# Tuning a minibinder for a plant dioxygenase domain

The target is an isopenicillin N synthase-like Fe(2+) 2OG dioxygenase domain-containing protein from the flowering plant group Pentapetalae. The site is a patch of beta strands bordered by loops and a little helix, and the binder has 74 residues.

Target sequence: MRDLVKISVRKLGPHLLAPTGSDLRRYGKEGTVFAGYHYDLNFLTIHGRSRFPGLSIWLRNGLKMEVKVPVGCLLIQAGKQIEWLTAGECMAGMHEVVVTNRTTDAIKRALEQKCSLWRVSSTLFAHIASDAVLKPLGHFSESPLASKYPPICAGEYVEQELADINLKGNKGA

Starting binder: MRLLAHVSGPNGSLSLAFYREDGELMIDVETEDGEKYTFTPEELIEWLRKNGEEDLAEFFEAWFEEQEDIFKLA

Structure prediction before any mutation:
């Protein structure tokens, strides 16, 4: 972990903030998908809280769970870059954002309280610089799993992943 | 530290930079036409309303109220 922290601090790219919002007056029907099942290609993703539920994550054992971020806290999710640096000890997290029955219950309460129906959140993307090489670091390079994570330039990795997604592109997003 | 963002609406997009100046949250805005502004949160919301961007103004009104924890990173 010490070696990972030193390299990450020196090689992080610019921080990108994605303010996000959906008007639940218009898009509040149960089953509406705001972000389909995916993982992030970055180093770490930092999520702000939202007053409306709908974020689900998948645990390593495959269990799906809905997540609430308390006031005063941030949710941190691993992306593929940290998975690469740790030879899979930290795996990129699958997640989605969908209007659930808990979301519709929250909409009813917000209407009764005459509060905004904007589901707002923030996503801060931390990236390793595009010219940095991704490879298992320190003792992770000695893992039996390290061969699954061959060295690759961070920018090249992102382009390869986006090209792979586009070849499968009829599946959306 | 500056946090960089893009937001898109039906009438165009904005490039934003969020930062603190003397402890106050400030937003530098660049329009698609290259016009540049510096706002407080209230000024941004008012400017959006004056320009007919009601949905975006409502979004930012809720967003600044709700997302204080993310700005602790700035």
């Amino acid at each position: 972990m010490r070696d990972l922290v030193k390299i990450s601090v020196r090689k992080l790219g610019p921080h990108l903030l994605a303010p996000t919002g959906s008007d639940l007056r218009r898009y509040g029907k149960e089953g509406t998908v705001f972000a389909g099942y995916h993982y992030d290609l970055n180093f770490l993703t930092i999520h702000g809280r939202s007053r409306f539920p709908g974020l689900s994550i998948w645990l390593r054992n495959g269990l799906k769970m809905e997540v609430k971020v308390p006031v005063g806290c941030l949710l941190i999710q691993a992306g593929k870059q940290i998975e690469w640096l740790t030879a899979g000890e930290c795996m990129a997290g699958m997640h989605e954002v969908v209007v659930t029955n808990r979301t519709t219950d929250a909409i009813k309460r917000a209407l009764e309280q005459k509060c905004s129906l904007w589901r707002v959140s923030s996503t801060l993307f931390a990236h390793i610089a595009s010219d940095a090489v991704l490879k298992p670091l320190g003792h992770f390079s000695e893992s039996p799993l390290a061969s699954k994570y061959p060295p690759i330039c961070a920018g090249e990795y992102v382009e390869q992943e986006l090209a792979d997604i586009n070849l499968k592109g009829n599946k959306g997003a | 530290m500056r946090l960089l963002a893009h937001v898109s609406g039906p009438n165009g997009s904005l490039s934003l930079a969020f930062y603190r100046e003397d402890g106050e949250l400030m937003i530098d805005v660049e329009t698609e036409d290259g016009e540049k502004y510096t706002f407080t949160p209230e000024e941004l919301i008012e400017w959006l309303r004056k320009n007919g961007e009601e949905d975006l103004a409502e979004f930012f009104e809720a967003w600044f109220e709700e997302q204080e924890d993310i700005f602790k990173l700035a």

All structures and outcomes here are computed predictions, with no experiment behind them. Each mutant is compared with the parent sequence, the best design so far, and every change is in the binder.

## p.Leu3Pro and p.Asp55Glu

Leu3, in the first strand, touches target Leu17, while Asp55, in the second helix, pairs with target Arg26 and leans on Trp118. What do proline and a longer acid do?

The mutant ranks lower, with no reliable binding pose. Proline may distort the strand, though either change could be responsible.

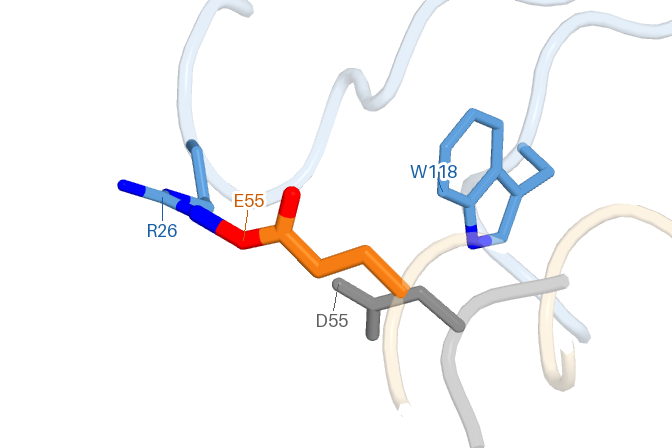
p.Asp55Glu near target Arg26 and Trp118, with the old side chain gray, the new one orange and the target blue. Throughout, dashed lines are the polar contacts of just the one model drawn; the text follows the consensus of the predictions, so the two can differ.

## p.Glu21Lys, p.Asp69Glu and p.Ala74Leu

Asp69, in the third helix, hydrogen-bonds to the backbone of target Gly72; Glu21 and Ala74 make no lasting contact. How does this trio fare?

Predicted affinity rises, making this the parent sequence. Glu69 keeps the bond and reaches target Arg49 and Leu74. The new salt bridge may help, but its effect is not isolated.

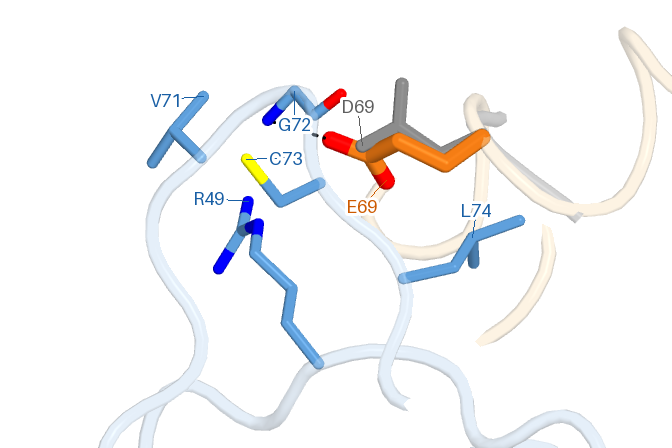
p.Asp69Glu beside target Arg49, Gly72 and Leu74.

## p.Trp63Phe and p.Glu69Asp

Trp63, in the second helix, covers target Leu17, Pro19 and Val120 and hydrogen-bonds to Ser121 and Ser122. Glu69 pairs with target Arg49. What happens when both shrink?

The predicted effect is negative. Phe63 still touches target Pro19 but, lacking the indole NH, makes neither hydrogen bond, a plausible cost. Asp69 also gives up the salt bridge.

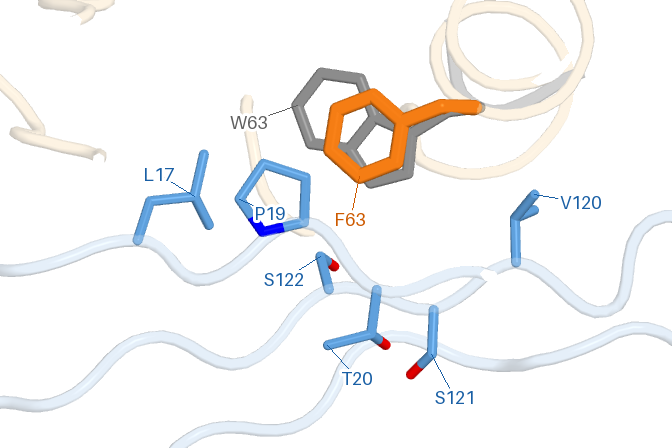
p.Trp63Phe among target Leu17, Pro19 and Val120 to Ser122.

## p.Phe59Tyr and p.Gln67Arg

Phe59, in the second helix, lies against target Pro19 to Gly21, Trp118 and Val120. Gln67, in a loop, hydrogen-bonds to target Arg49 and Ser122. How are a hydroxyl and a positive charge received?

The mutant ranks far lower and has no convincing pose. The hydroxyl may crowd a snug spot, or Arg67 may repel target Arg49.

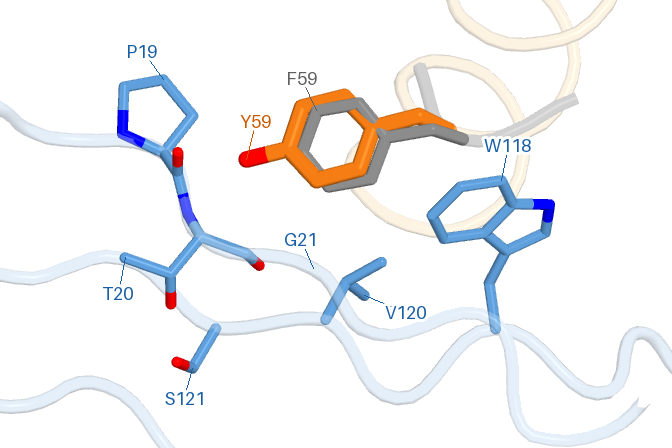
p.Phe59Tyr near target Pro19, Gly21, Trp118 and Val120.

## p.Arg2Tyr and p.Phe59Met

Arg2 only grazes target His15, while Phe59 fills the patch around target Trp118. What follows from tyrosine and methionine here?

Predicted affinity holds about steady, and the parent sequence stays. Tyr2 also grazes His15, and Met59 touches just Gly21 and Trp118 on the target, suggesting that the ring is dispensable.

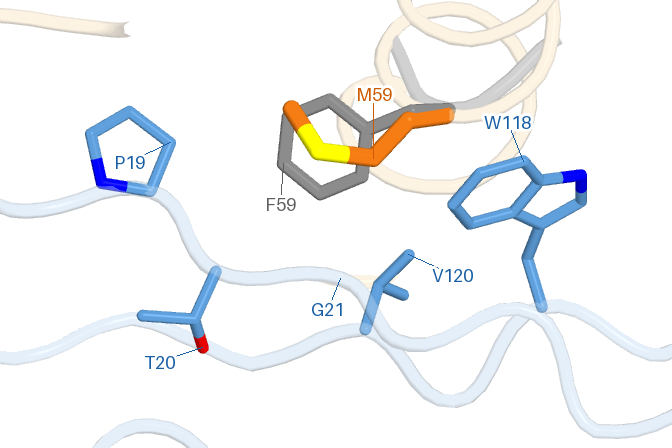
p.Phe59Met beside target Pro19, Gly21 and Trp118.

## p.Glu58Arg and p.Phe59Met

Glu58, next to Phe59, forms a salt bridge with target Arg25 and a hydrogen bond with Trp118. What does reversing its charge alongside the methionine do?

This pair is expected to enhance affinity and is carried forward. Both new residues rest on target Trp118. The previous mutant points toward Arg58 as the helpful change, although the contacts, with both polar links gone, do not explain why.

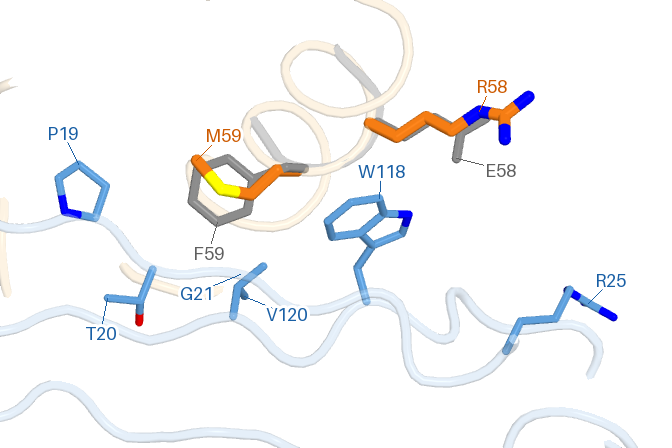
p.Phe59Met and p.Glu58Arg near target Gly21, Arg25 and Trp118.

## p.Glu66Lys and p.Leu73Val

Glu66, in the second helix, pairs with target Arg51, and Leu73, in the third, touches target Leu74. Where do lysine and valine leave the design?

Predicted affinity falls sharply, and no dependable pose emerges. Lysine beside target Arg49 and Arg51 probably meets repulsion, and valine may suit the helix poorly.

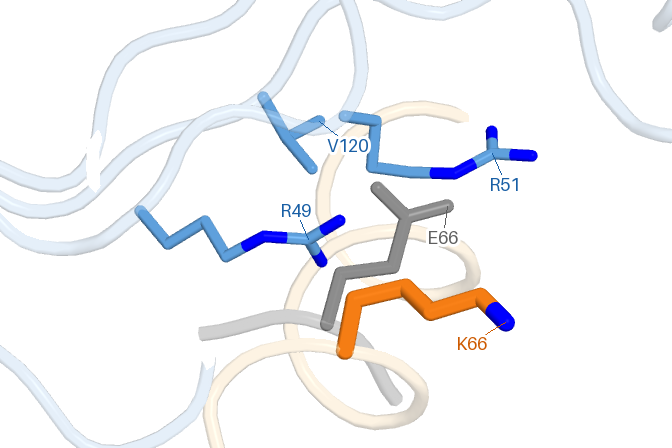
p.Glu66Lys beside target Arg49 and Arg51.

## p.Arg58Lys, p.Glu66Arg and p.Ile70Tyr

Arg58 rests on target Trp118, Glu66 pairs with target Arg51, and Ile70 touches target Leu74 and Ser122. What comes of changing all three?

The predicted effect is strongly negative. The binder shifts, Lys58 and Arg66 hold no contacts, and Tyr70 lands on target Ile82. Charge repulsion or tyrosine's bulk could be to blame.

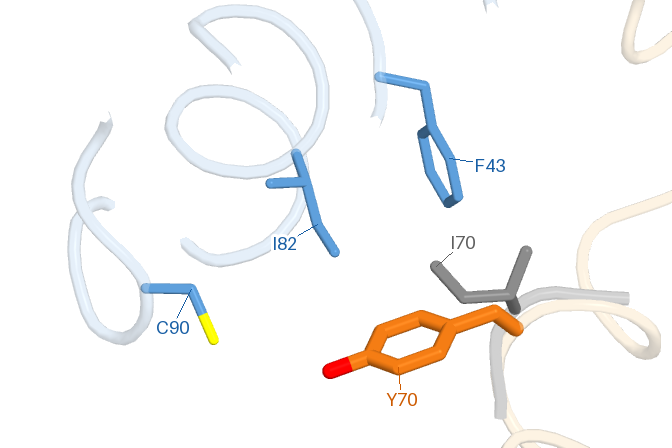
p.Ile70Tyr near target Phe43, Ile82 and Cys90, with the old binder laid onto the new pose.

## p.Phe60Ile, p.Trp63Ser and p.Ile70Asn

Phe60 and Trp63 meet target Pro19, and Ile70 meets target Leu74. How do smaller replacements perform?

They rank far lower, without a credible pose. Together they probably strip away too much hydrophobic surface.

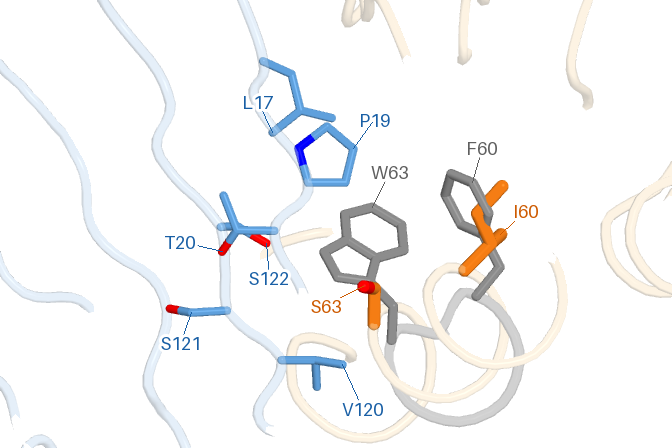
p.Trp63Ser and p.Phe60Ile, laid onto the parent's pose, near target Leu17, Pro19 and Val120.

## p.Leu4Met, p.Glu66Asp and p.Leu73Lys

Leu4 makes backbone hydrogen bonds with target His15 and Leu17, Glu66 pairs with target Arg51, and Leu73 touches target Leu74. What is this combination's effect?

It is expected to reduce affinity greatly. Met4 keeps the bond to Leu17 alone, and Lys73 loses contact. Asp66 pairs with both target Arg49 and Arg51, so salt bridges evidently do not guarantee a better prediction.

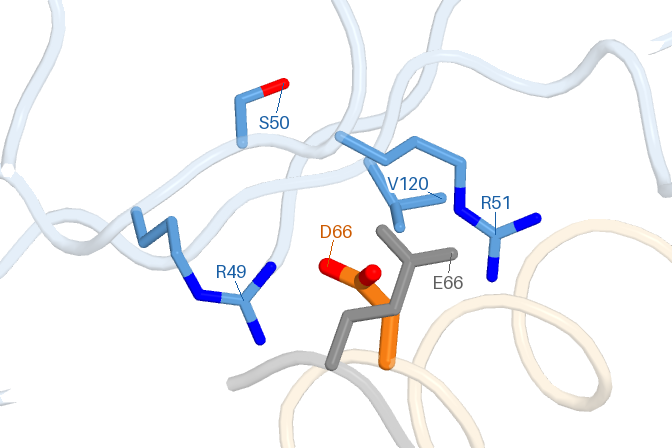
p.Glu66Asp beside target Arg49 and Arg51.

## p.Arg2Thr, p.Asp55Ile and p.Met59Lys

Arg2 brushes target His15, Asp55 pairs with target Arg26, and Met59 sits on target Thr20, Gly21 and Trp118. How does redistributing charge play out?

Predicted affinity falls steeply, leaving no trustworthy pose. Ile55 cannot form a salt bridge, and Lys59 would put a charge into a largely nonpolar patch; either could matter.

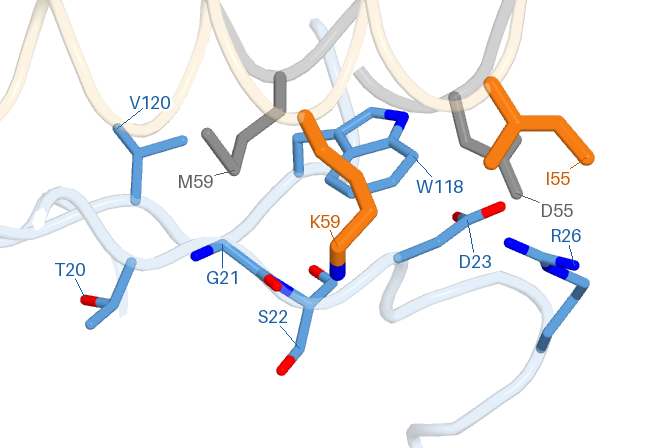
p.Met59Lys and p.Asp55Ile, laid onto the parent's pose, near target Gly21, Arg26 and Trp118.

## p.Ala62Ile and p.Phe71Leu

Ala62, in the second helix, touches target Val120, while Phe71 has no regular partner. What do these hydrophobic swaps bring?

The mutant ranks higher and becomes the parent sequence. Ile62 spans target Trp118 and Val120, and Met59 gains target Pro19 and Val120. Fuller packing is the likely reason, though Leu71, still without contacts, could act indirectly.

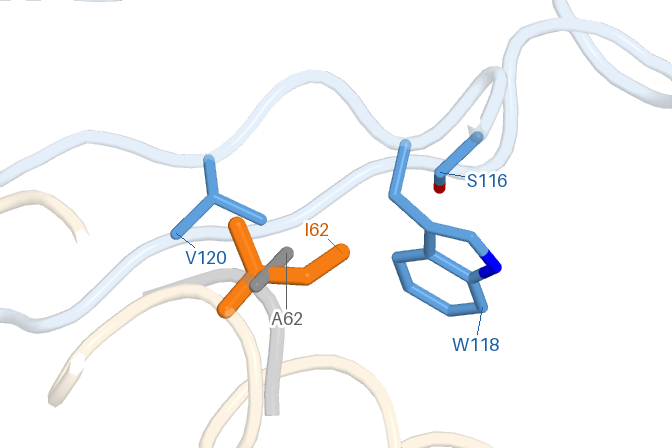
p.Ala62Ile beside target Trp118 and Val120.

## p.His6Tyr and p.Phe18Ala

His6 skims target Leu17, and Phe18, in the second strand, presses against it. What happens as one grows and the other shrinks?

The predicted effect is heavily negative. Tyr6 only brushes target Leu16 and Leu17, and Ala18 loses contact. Removing the ring may uncover Leu17 or loosen the binder's core.

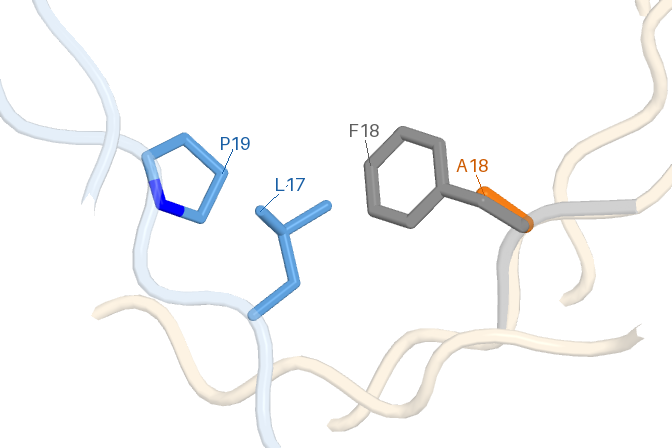
p.Phe18Ala near target Leu17 and Pro19.

## p.Glu66Ser and p.Glu68Tyr

Glu66 and Glu68 form salt bridges with target Arg51 and Arg49, respectively. How do neutral residues compare?

Predicted affinity is essentially unchanged, and the parent sequence is kept. Ser66 retains a backbone hydrogen bond to target Arg49, which Tyr68 hardly touches. Both bridges seem expendable, perhaps because they are exposed to water.

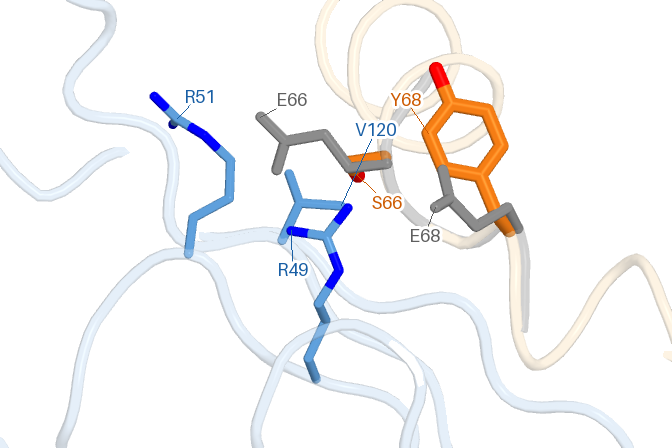
p.Glu66Ser and p.Glu68Tyr near target Arg49 and Arg51.

## p.Leu4Pro, p.Lys50Glu and p.Glu69Asp

Leu4 bonds through its backbone to target Leu17, Lys50 has no stable contact, and Glu69 pairs with target Arg49. What does this set do?

Predicted affinity rises, and all three changes are kept. Pro4 retains the bond and His6 adds another to target Leu17, perhaps improving strand pairing. Asp69 loses the salt bridge but still holds target Gly72, so p.Trp63Phe looks the likelier cause of the earlier drop.

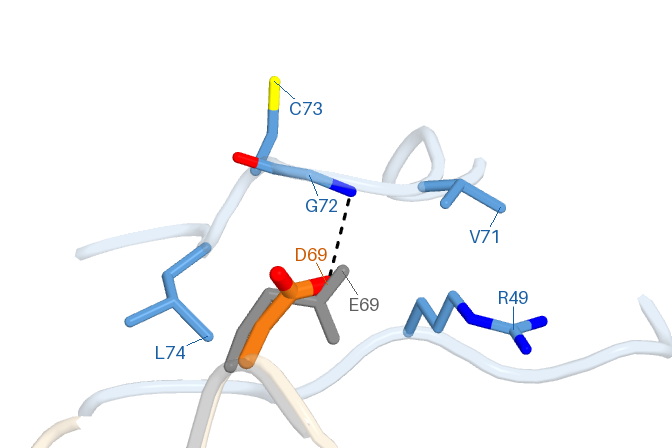
p.Glu69Asp beside target Arg49, Gly72 and Leu74.

## p.Leu3Tyr and p.Ile70His

Leu3 touches target His15, Leu17 and Leu124, and Ile70 touches target Gly48, Leu74 and Ser122. How do polar rings fare?

The mutant ranks lower. His70 adds hydrogen bonds to target Ile46 and Ser122, but Tyr3 leaves target Leu17, and His6 loses its bond there. Looser strand pairing may outweigh the gains.

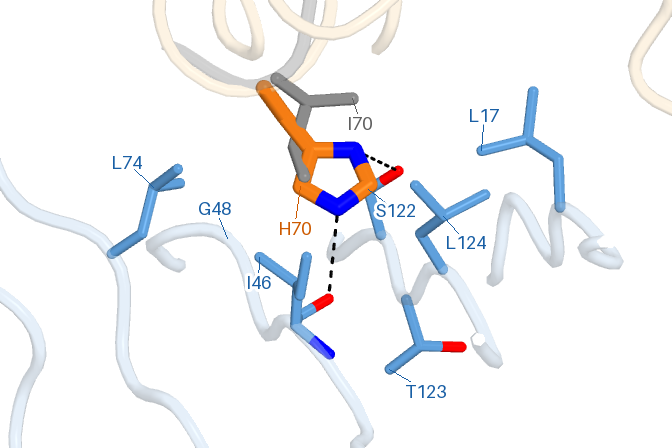
p.Ile70His among target Ile46, Gly48, Leu74 and Ser122.

## p.Leu3Glu, p.Phe60Leu and p.Ile62Val

Leu3 rests on target Leu17, Phe60 on target Pro19, and Ile62 on target Trp118 and Val120. What do an acid and smaller hydrophobic residues do?

They are expected to reduce affinity substantially. Leu60 and Val62 keep their partners, but Glu3 moves toward target Pro14 and Leu16, and binder residues 4 to 6 let go of target Leu17. Disrupted strand pairing is a likely cause.

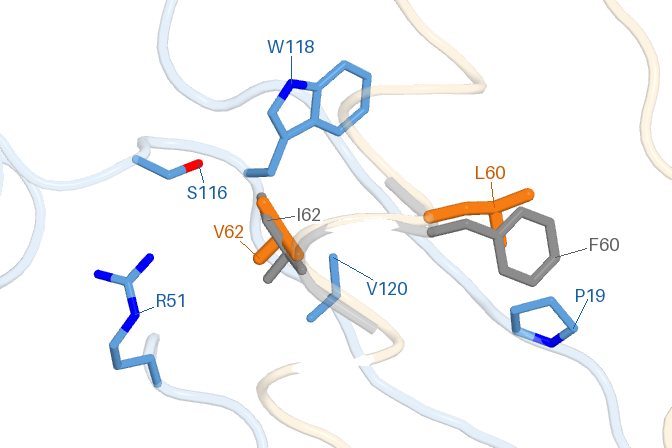
p.Ile62Val and p.Phe60Leu near target Pro19, Trp118 and Val120.

## What this target wants

The best design is the mutant that introduced p.Leu4Pro, p.Lys50Glu and p.Glu69Asp. It ranks far higher than the start, and its interface is predicted with confidence.

Final binder: MRLPAHVSGPNGSLSLAFYRKDGELMIDVETEDGEKYTFTPEELIEWLRENGEEDLARMFEIWFEEQEDILKLL

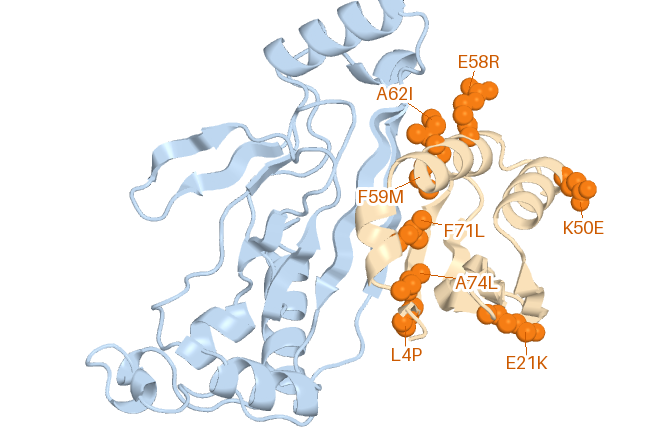
The final complex, with the target pale blue, the binder pale orange and side chains that differ from the start as orange spheres.

The predictions favor a first strand whose backbone pairs with target Leu17 at binder positions 4 and 6, supported by hydrophobic Leu3 and Phe18. In the second helix, they favor nonpolar Met59, Phe60 and Ile62 over target Pro19, Trp118 and Val120, with Trp63 supplying both bulk and hydrogen bonding. Asp55 and Arg58 flank target Trp118. Further along, Gln67 and an acid at 69 provide hydrogen bonds, while Ile70 and Leu73 cover target Leu74.

Since changes came in groups, the warnings are tentative. The predictions disfavor positive charge at binder positions 59, 66 and 67, polar residues at 3 and 70, and trimming the rings at 18 and 63. Overall, they appear to reward hydrophobic fit and backbone pairing more consistently than extra salt bridges.